Biochemist: What surface does this minibinder cover on its target, a cyanobacterial DNA-binding response regulator of the NarL/FixJ family?

The target is: MYKLAILDDDEHWCRIVQRFLKQQYAIATYKSVSSFLWELDELKQYDIFLVDFVLPTARYELNTGGMEIVTALKRRLPSSPLVILVTTFMSKNELEVHGKQMCPEADGFFAKDAGLELLAHQIKQLLTPGTTEDS

The starting binder is: SQKDYMPVMIRKAEKMAEEVEKKGLEDENRRVKYITEKMIEASKRGDVQEFNRWLVELKRVLKELQQ

Predicted starting complex, target first:
């Protein structure tokens, strides 16, 4: 069973994702950047990360949003995990236009309002090597 | 790269202000409009750090509206 980590302070969305995907993935949630970065060695166990684009940080933390977290995960973890940037602020169409330019290291981009079936589909496509990109 | 998203987010903030105004939520409307102005100002200066800080505040307002 693949292991999936969610970095997102939206508890409601996290619960919905966990409930929908619990039969397919072992899921852990992290609600803050500081708790997430503190446990960097623990993060090696995860195959897939869902990282929210807009994350609350402590007032003294500089420039540590979702895009910076994606970069850290891709560069610091030897496992080369799949990382999907998720957001409530951009539509699917806006992410298709802007996502790759904003965060070229992300493996995928997902608009939260697109629904959980599309999220599950995108994760499965990323896990299946050689799949055609047609989202 | 990070600056490409700023016009999109400003447009989202403006739409949020319209929805809040339509619902008659006067205090929330004032907060969203203030945040939007600050996001625009930071965007004009290219201040990514300040822009992202205000975007976090906007997300917090959105969460409060869902409760």

Structural biologist: Its first and third helices cover loops and neighbouring helices, where the target's Phe53, Val54, Met67, Phe89 and Met102 form a hydrophobic patch with acidic residues nearby. All structures and outcomes here are computed, and no experiment supports them.

Biochemist: Call the best design so far the template. What does the first trial, Y5H with L55T, do to it?

Structural biologist: Binder Tyr5 rests on target Phe53, Met67 and Met102, and binder Leu55 on target Val54. The variant scores below the template and has no reliable pose. Both replacements are smaller and more polar, probably covering the patch less well.

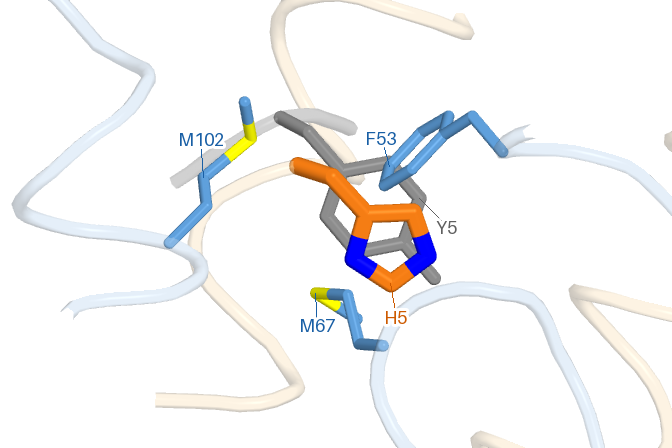
Y5H near target Phe53, Met67 and Met102, with the old side chain gray, the new one orange and target residues blue. Dashes in these pictures mark polar contacts in a single prediction; a bond that most other predictions lack is treated as absent in the text.

Biochemist: What about Y5W, M9Q and V48N?

Structural biologist: Beside Tyr5, binder Met9 meets target Phe53, Phe89 and Met90, while Val48 grazes target Asn63. The modelled interaction gets weaker, and placement is uncertain. Tryptophan may crowd the site, and glutamine's amide may be costly to bury.

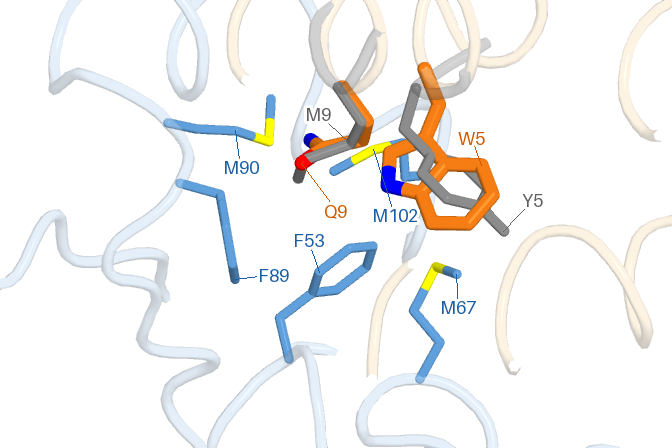
Y5W and M9Q laid onto the template's pose, near target Phe53, Met67 and Phe89.

Biochemist: And D4N, N52S and L55F?

Structural biologist: Binder Asp4 brushes target Gln101 and Met102, Asn52 brushes target Asn63, and Leu55 leans on target Val54. This scores below the template. With no dependable pose, crowding by phenylalanine is only a guess.

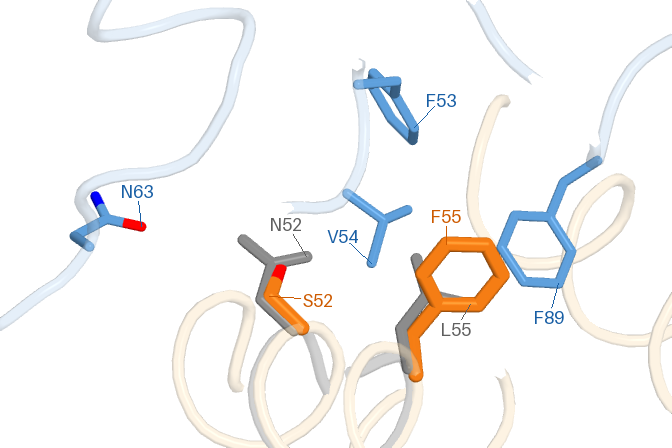
L55F and N52S laid onto the template's pose, near target Val54, Asn63 and Phe89.

Biochemist: How do S1V, Q49H and K59Y fare?

Structural biologist: Binder Ser1 skims target Gln101 and Met102, Gln49 touches target Leu62, and Lys59 forms salt bridges with target Asp8, Asp9 and Asp52. The variant scores about level, so the template stays. Val1 and His49 make no lasting contact, while Tyr59 lies against target Phe53, Val54 and Phe89 in a shifted pose. New packing may offset the lost charge pairs.

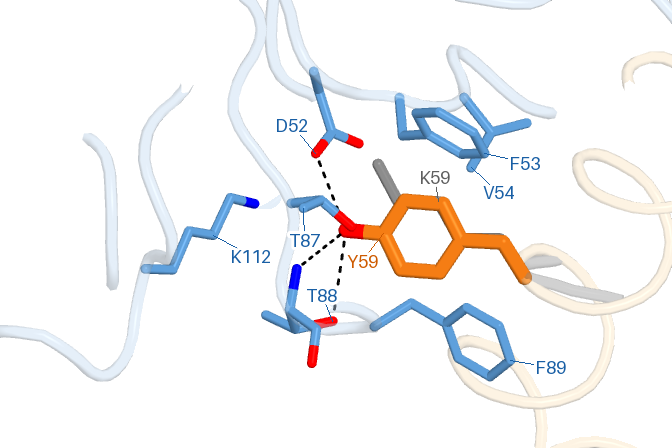
K59Y near target Asp52, Phe53, Val54 and Phe89, with the old binder laid onto the new pose.

Biochemist: What happens with D4Y, Y5M and N52K?

Structural biologist: Binder Asp4 and Asn52 hardly reach the target, while Tyr5 sits on the hydrophobic patch. The modelled interaction gets much stronger, and this becomes the template. Tyr4 hydrogen-bonds to target His98 and lies against it, Gln101 and Met102. Flexible Met5 keeps the old tyrosine's partners. Lys52 bonds to the backbone of target Asn63 and pairs with target Glu68. Both helices seem better anchored, though this trial cannot apportion the credit.

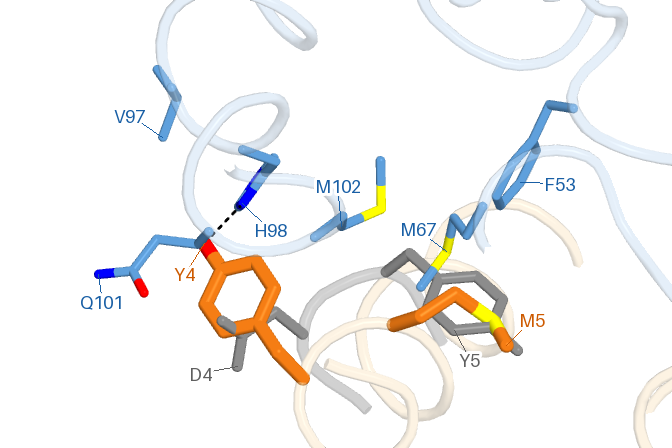
Y5M and D4Y near target Phe53, Met67, His98, Gln101 and Met102.

Biochemist: From that template, what of Y4E, M5Y and Q49K?

Structural biologist: Binder Tyr4 holds target His98, Met5 covers the patch, and Gln49 touches target Leu62 and bonds to the backbone of target Asn63. The result scores far below, without a credible pose. Losing the ring at position 4 plausibly contributes.

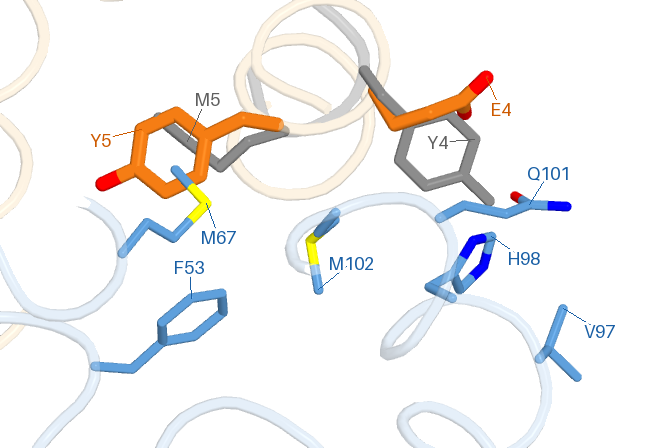
M5Y and Y4E near target Phe53, Met67, His98 and Met102.

Biochemist: And L55F, V56A and L58I?

Structural biologist: Binder Leu55 contacts target Val54 and Phe89, Val56 target Val54 and Pro56, and Leu58 target Phe89. The modelled interaction becomes much weaker, with no settled placement. All three remain hydrophobic, so shape probably matters along this helix.

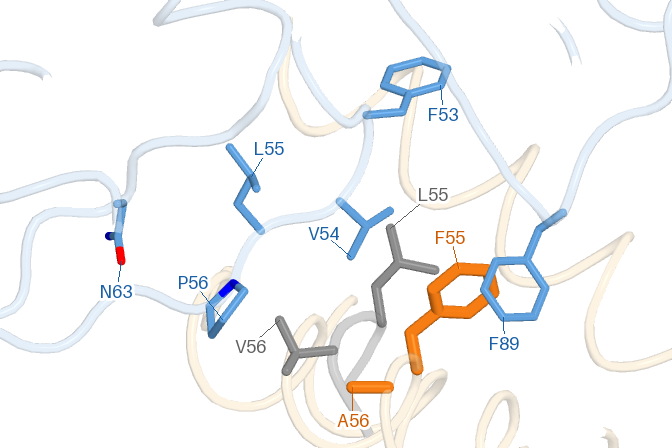
L55F and V56A near target Val54, Pro56 and Phe89.

Biochemist: What do Y4M, K12R and R53Y do?

Structural biologist: Binder Tyr4 holds target His98, Lys12 pairs with target Glu94 and bonds to the backbone of target Phe89, and Arg53 grazes target Asn63. This scores far below the template. Met4 retains only target Gln101, Arg12 touches target Phe89 without the salt bridge, and Tyr53 finds no steady partner. Losing the first helix's polar anchors is the likely cost.

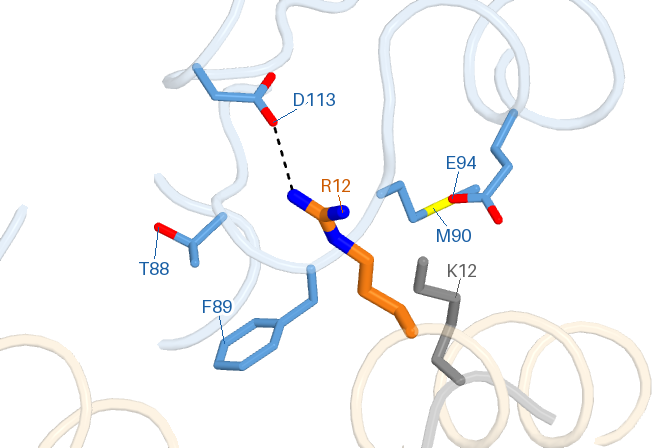
K12R near target Phe89, Met90 and Glu94.

Biochemist: How about S1L, Y4N and K52Y?

Structural biologist: Binder Ser1 makes backbone hydrogen bonds with target Gln101 and Met102, which Tyr4 also covers, and Lys52 pairs with target Glu68. The modelled interaction gets far weaker. The pose shifts: Leu1 reaches target Phe53, Asn4 only skims target Gln101, and Tyr52 bonds to the backbone of target Phe53 and Leu55. Binder Met5 leaves target Phe53 and Met67, so the new contacts apparently displace better ones.

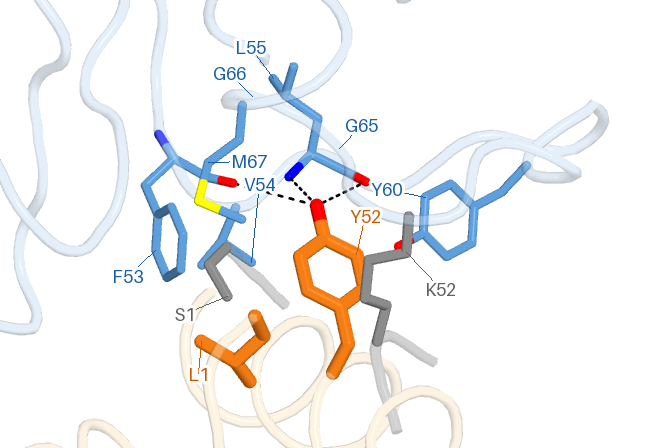
K52Y and S1L near target Phe53, Val54, Leu55 and Gly65.

Biochemist: And Y4D with Q49K?

Structural biologist: Binder Tyr4 lies against target His98, Gln101 and Met102, and Gln49 against target Leu62 and Asn63. The pair scores far below and cannot be placed reliably. Aspartate is probably too short and polar to replace the ring, though lysine may contribute.

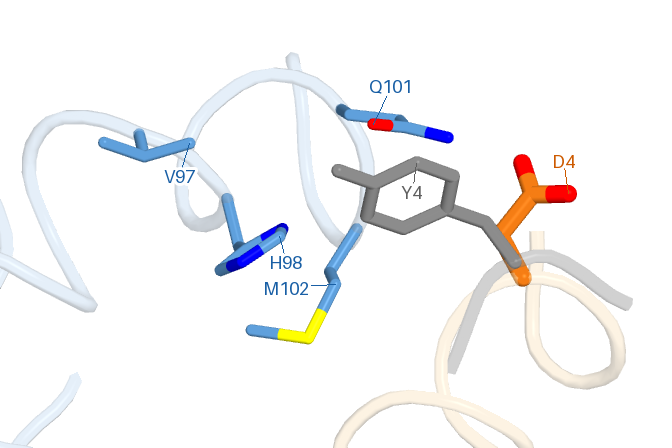
Y4D near target His98, Gln101 and Met102.

Biochemist: What if Q49K comes with K52N?

Structural biologist: Both original residues bond to the backbone of target Asn63, and Lys52 also pairs with target Glu68. The modelled interaction is about unchanged, and the template stays. Lys49 bonds to target Asn63 through its own backbone, Asn52 just brushes that loop, and binder Lys63 gains a salt bridge with target Asp10. The Glu68 pairing seems dispensable here.

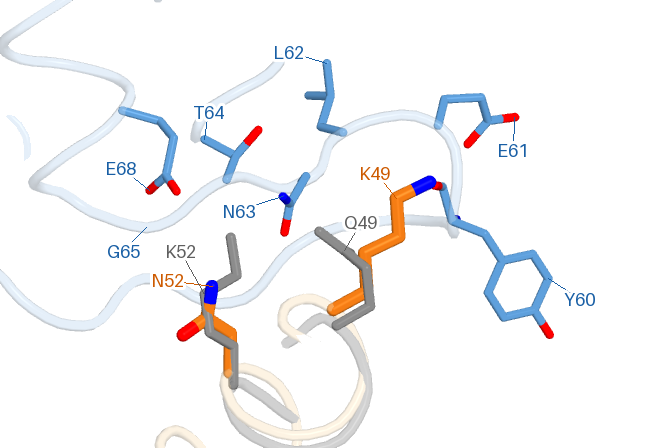
K52N and Q49K near target Leu62, Asn63 and Glu68.

Biochemist: And Q2V, V8F and K52N?

Structural biologist: Binder Gln2 and Lys52 both engage target Glu68, and Val8 touches target His98. This scores roughly level and is not kept. Val2 and Asn52 make only glancing contacts, while Phe8 spans target Met90, His98 and Met102. Binder Met5 and Met9 lose target Met102 and Met90 respectively, so the ring may simply take over its neighbours' packing.

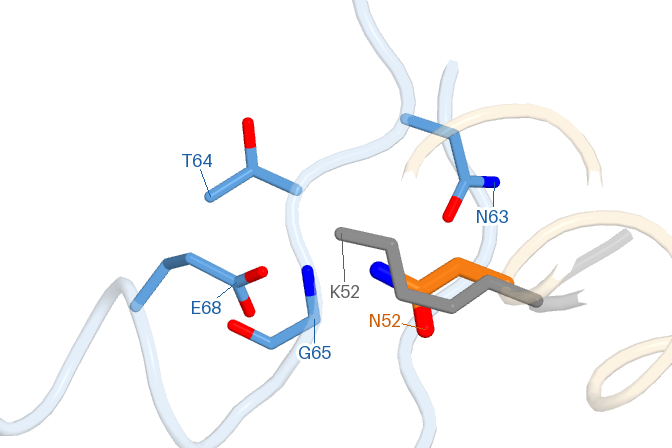
K52N near target Asn63, Thr64, Gly65 and Glu68.

Biochemist: What comes of Q2V, R11M and Q49E?

Structural biologist: Binder Gln2 bonds to target Glu68, Arg11 grazes target His98, and Gln49 holds target Leu62 and Asn63. The modelled interaction gets weaker. Val2 and Met11 scarcely engage, and Glu49 keeps the backbone hydrogen bond. The contacts explain little, although added negative charge may suit this acidic surface poorly.

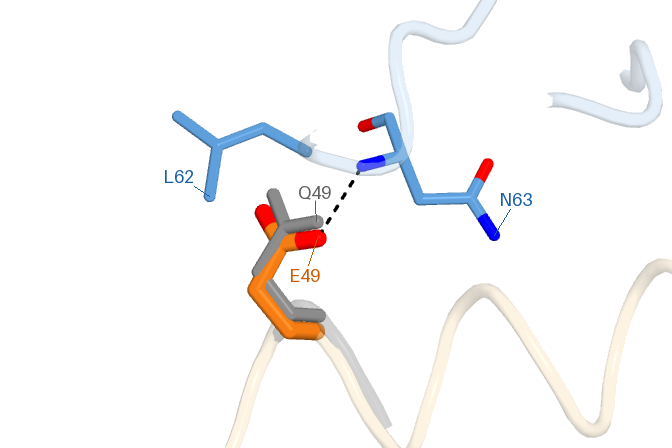
Q49E near target Leu62 and Asn63.

Biochemist: And M9L with L58P?

Structural biologist: Both original residues touch target Phe89, and Met9 also reaches target Phe53 and Met90. The variant scores far below, with no trustworthy pose. Proline lacks the backbone hydrogen a helix needs and probably distorts the third helix; branched leucine may also fit poorly.

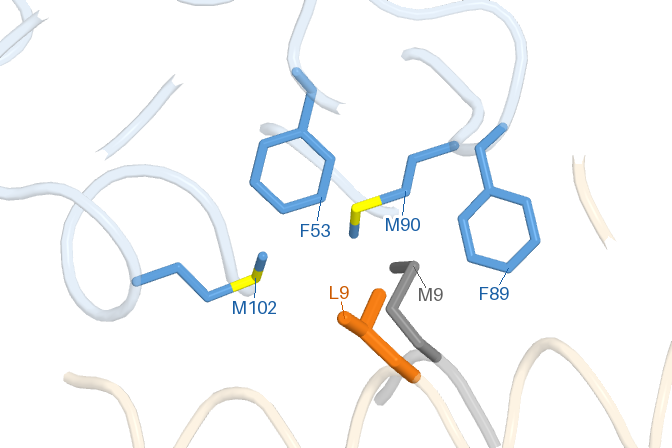
M9L near target Phe53, Phe89 and Met90.

Biochemist: What about Y4E, Q49K and K52N together?

Structural biologist: Binder Tyr4 holds the helix around target His98, while Gln49 and Lys52 hold target Asn63. The modelled interaction gets much weaker. Glu4 merely brushes target Gln101, Lys49 bonds to the backbone of target Glu61, and Asn52 disengages. Since Q49K with K52N scores level, Y4E accounts for the drop in this background, probably through the lost ring packing and hydrogen bond.

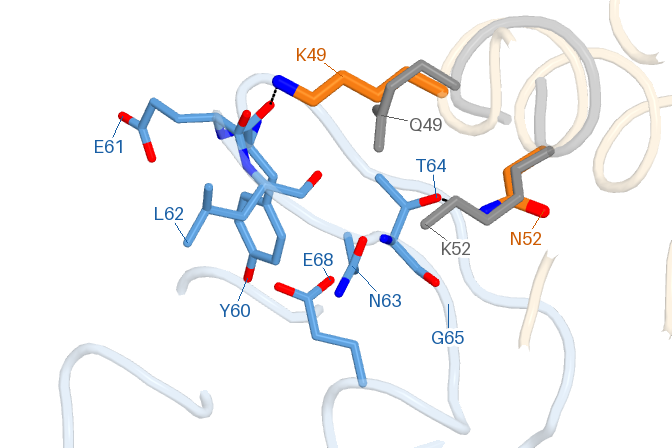
Q49K and K52N near target Glu61, Asn63 and Glu68.

Biochemist: How do Q2Y, K12Y and Q49I compare?

Structural biologist: The original residues make polar contacts with target Glu68, Glu94 and Asn63, respectively. This trial scores far below the template. Tyr2 meets target Phe53 and Met67, Tyr12 target Thr88 and Phe89, and Ile49 target Asn63. That packing apparently cannot repay the lost polar bonds, especially as binder Tyr4 loses target Met102 and Met5 loses target Met67.

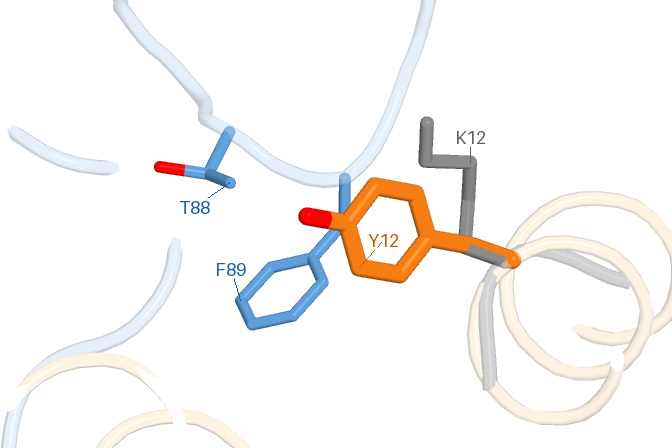
K12Y near target Thr88 and Phe89, with the old binder laid onto the new pose.

Biochemist: And Q2V, Q49K and V56T?

Structural biologist: Binder Gln2 bonds to target Glu68, Gln49 to target Asn63, and Val56 nestles against target Val54 and Pro56. The modelled interaction is far weaker. Val2 hardly engages, Lys49 and Lys52 let go of target Asn63, and Thr56 keeps only target Pro56. Threonine swaps a methyl for a hydroxyl, which may be unwelcome on this nonpolar spot.

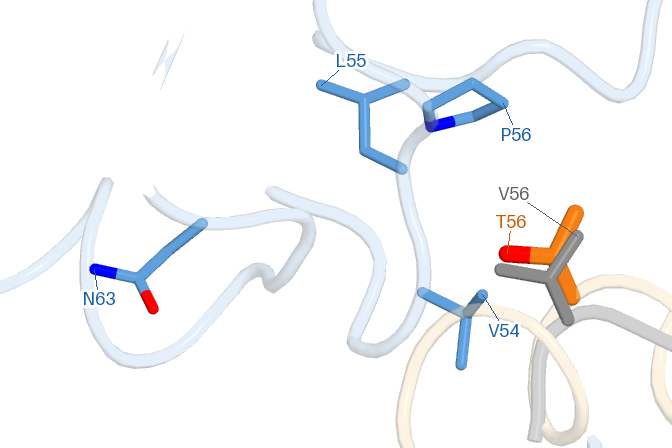
V56T near target Val54 and Pro56.

Biochemist: What about Q2V with L62K?

Structural biologist: Binder Gln2 bonds to target Glu68, and binder Leu62 rests on target Thr88 and Phe89. The pair scores above the template and replaces it. Val2 only skims target Met67 and Glu68, Lys62 preserves leucine's contacts, and binder Lys59 gains a salt bridge with target Asp8. Lysine plausibly packs with its hydrocarbon stem while adding charge that suits the acidic target, but neither mutation appears alone.

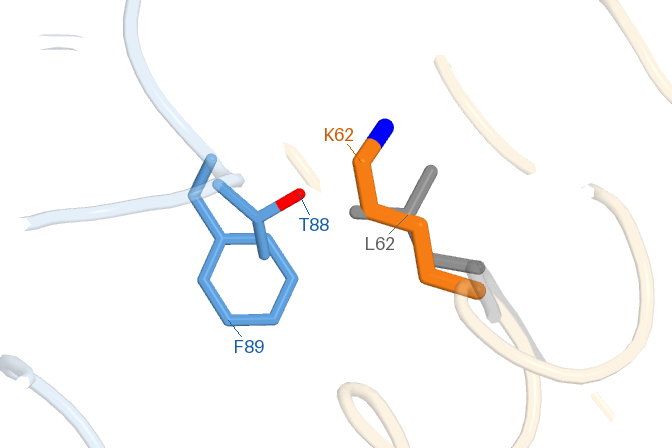
L62K near target Thr88 and Phe89.

Biochemist: And Q49K with V56T on that template?

Structural biologist: Binder Gln49 still holds target Leu62 and Asn63, and Val56 target Val54 and Pro56. The modelled interaction gets much weaker. Lys49 only grazes its loop, Thr56 loses target Val54, and binder Lys52 stops packing against target Asn63. Because Q49K is tolerated alongside K52N, suspicion falls on threonine or the combination.

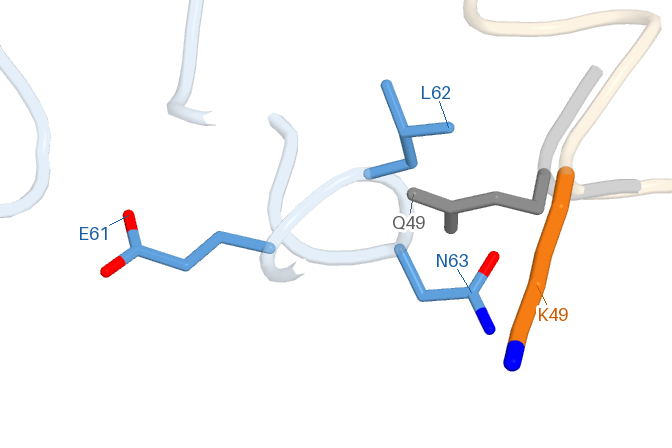
Q49K near target Glu61, Leu62 and Asn63.

Biochemist: Which design is best overall?

Structural biologist: The one carrying Q2V, D4Y, Y5M, N52K and L62K, which scores far above the start and has a confidently predicted interface.

Its sequence is: SVKYMMPVMIRKAEKMAEEVEKKGLEDENRRVKYITEKMIEASKRGDVQEFKRWLVELKRVKKELQQ

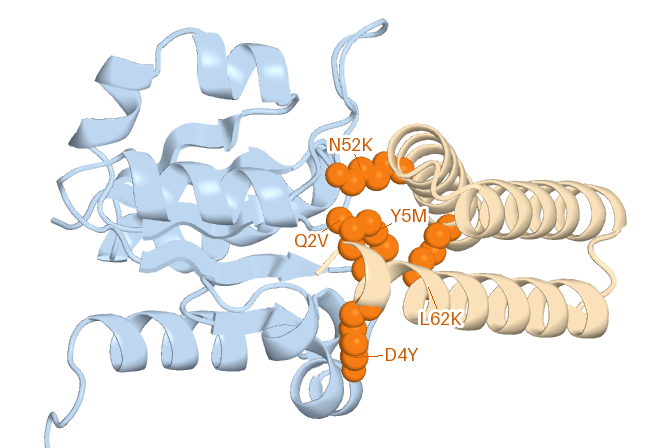
The final complex, with the target pale blue, the binder pale orange and side chains that differ from the start as orange spheres.

Biochemist: So what does this target want from a binder?

Structural biologist: On the first helix, the predictions most clearly favor tyrosine at position 4, against target His98, Gln101 and Met102. They also favor flexible methionines at 5 and 9 over target Phe53, and lysine at 12 for target Glu94, though that evidence comes from combined mutations.

On the third helix, they favor aliphatic Leu55, Val56 and Leu58 across target Val54, Pro56 and Phe89, with lysine at 62. Binder Lys59 and Lys63 meet the target's aspartates, and Gln49 and Lys52 hold target Asn63, although variants changing 49, 52 or 59 can score level.

They argue against removing the ring at 4, putting polar groups on the hydrophobic patch, adding negative charge, placing proline within a helix, or adding bulk that displaces the first helix's anchors.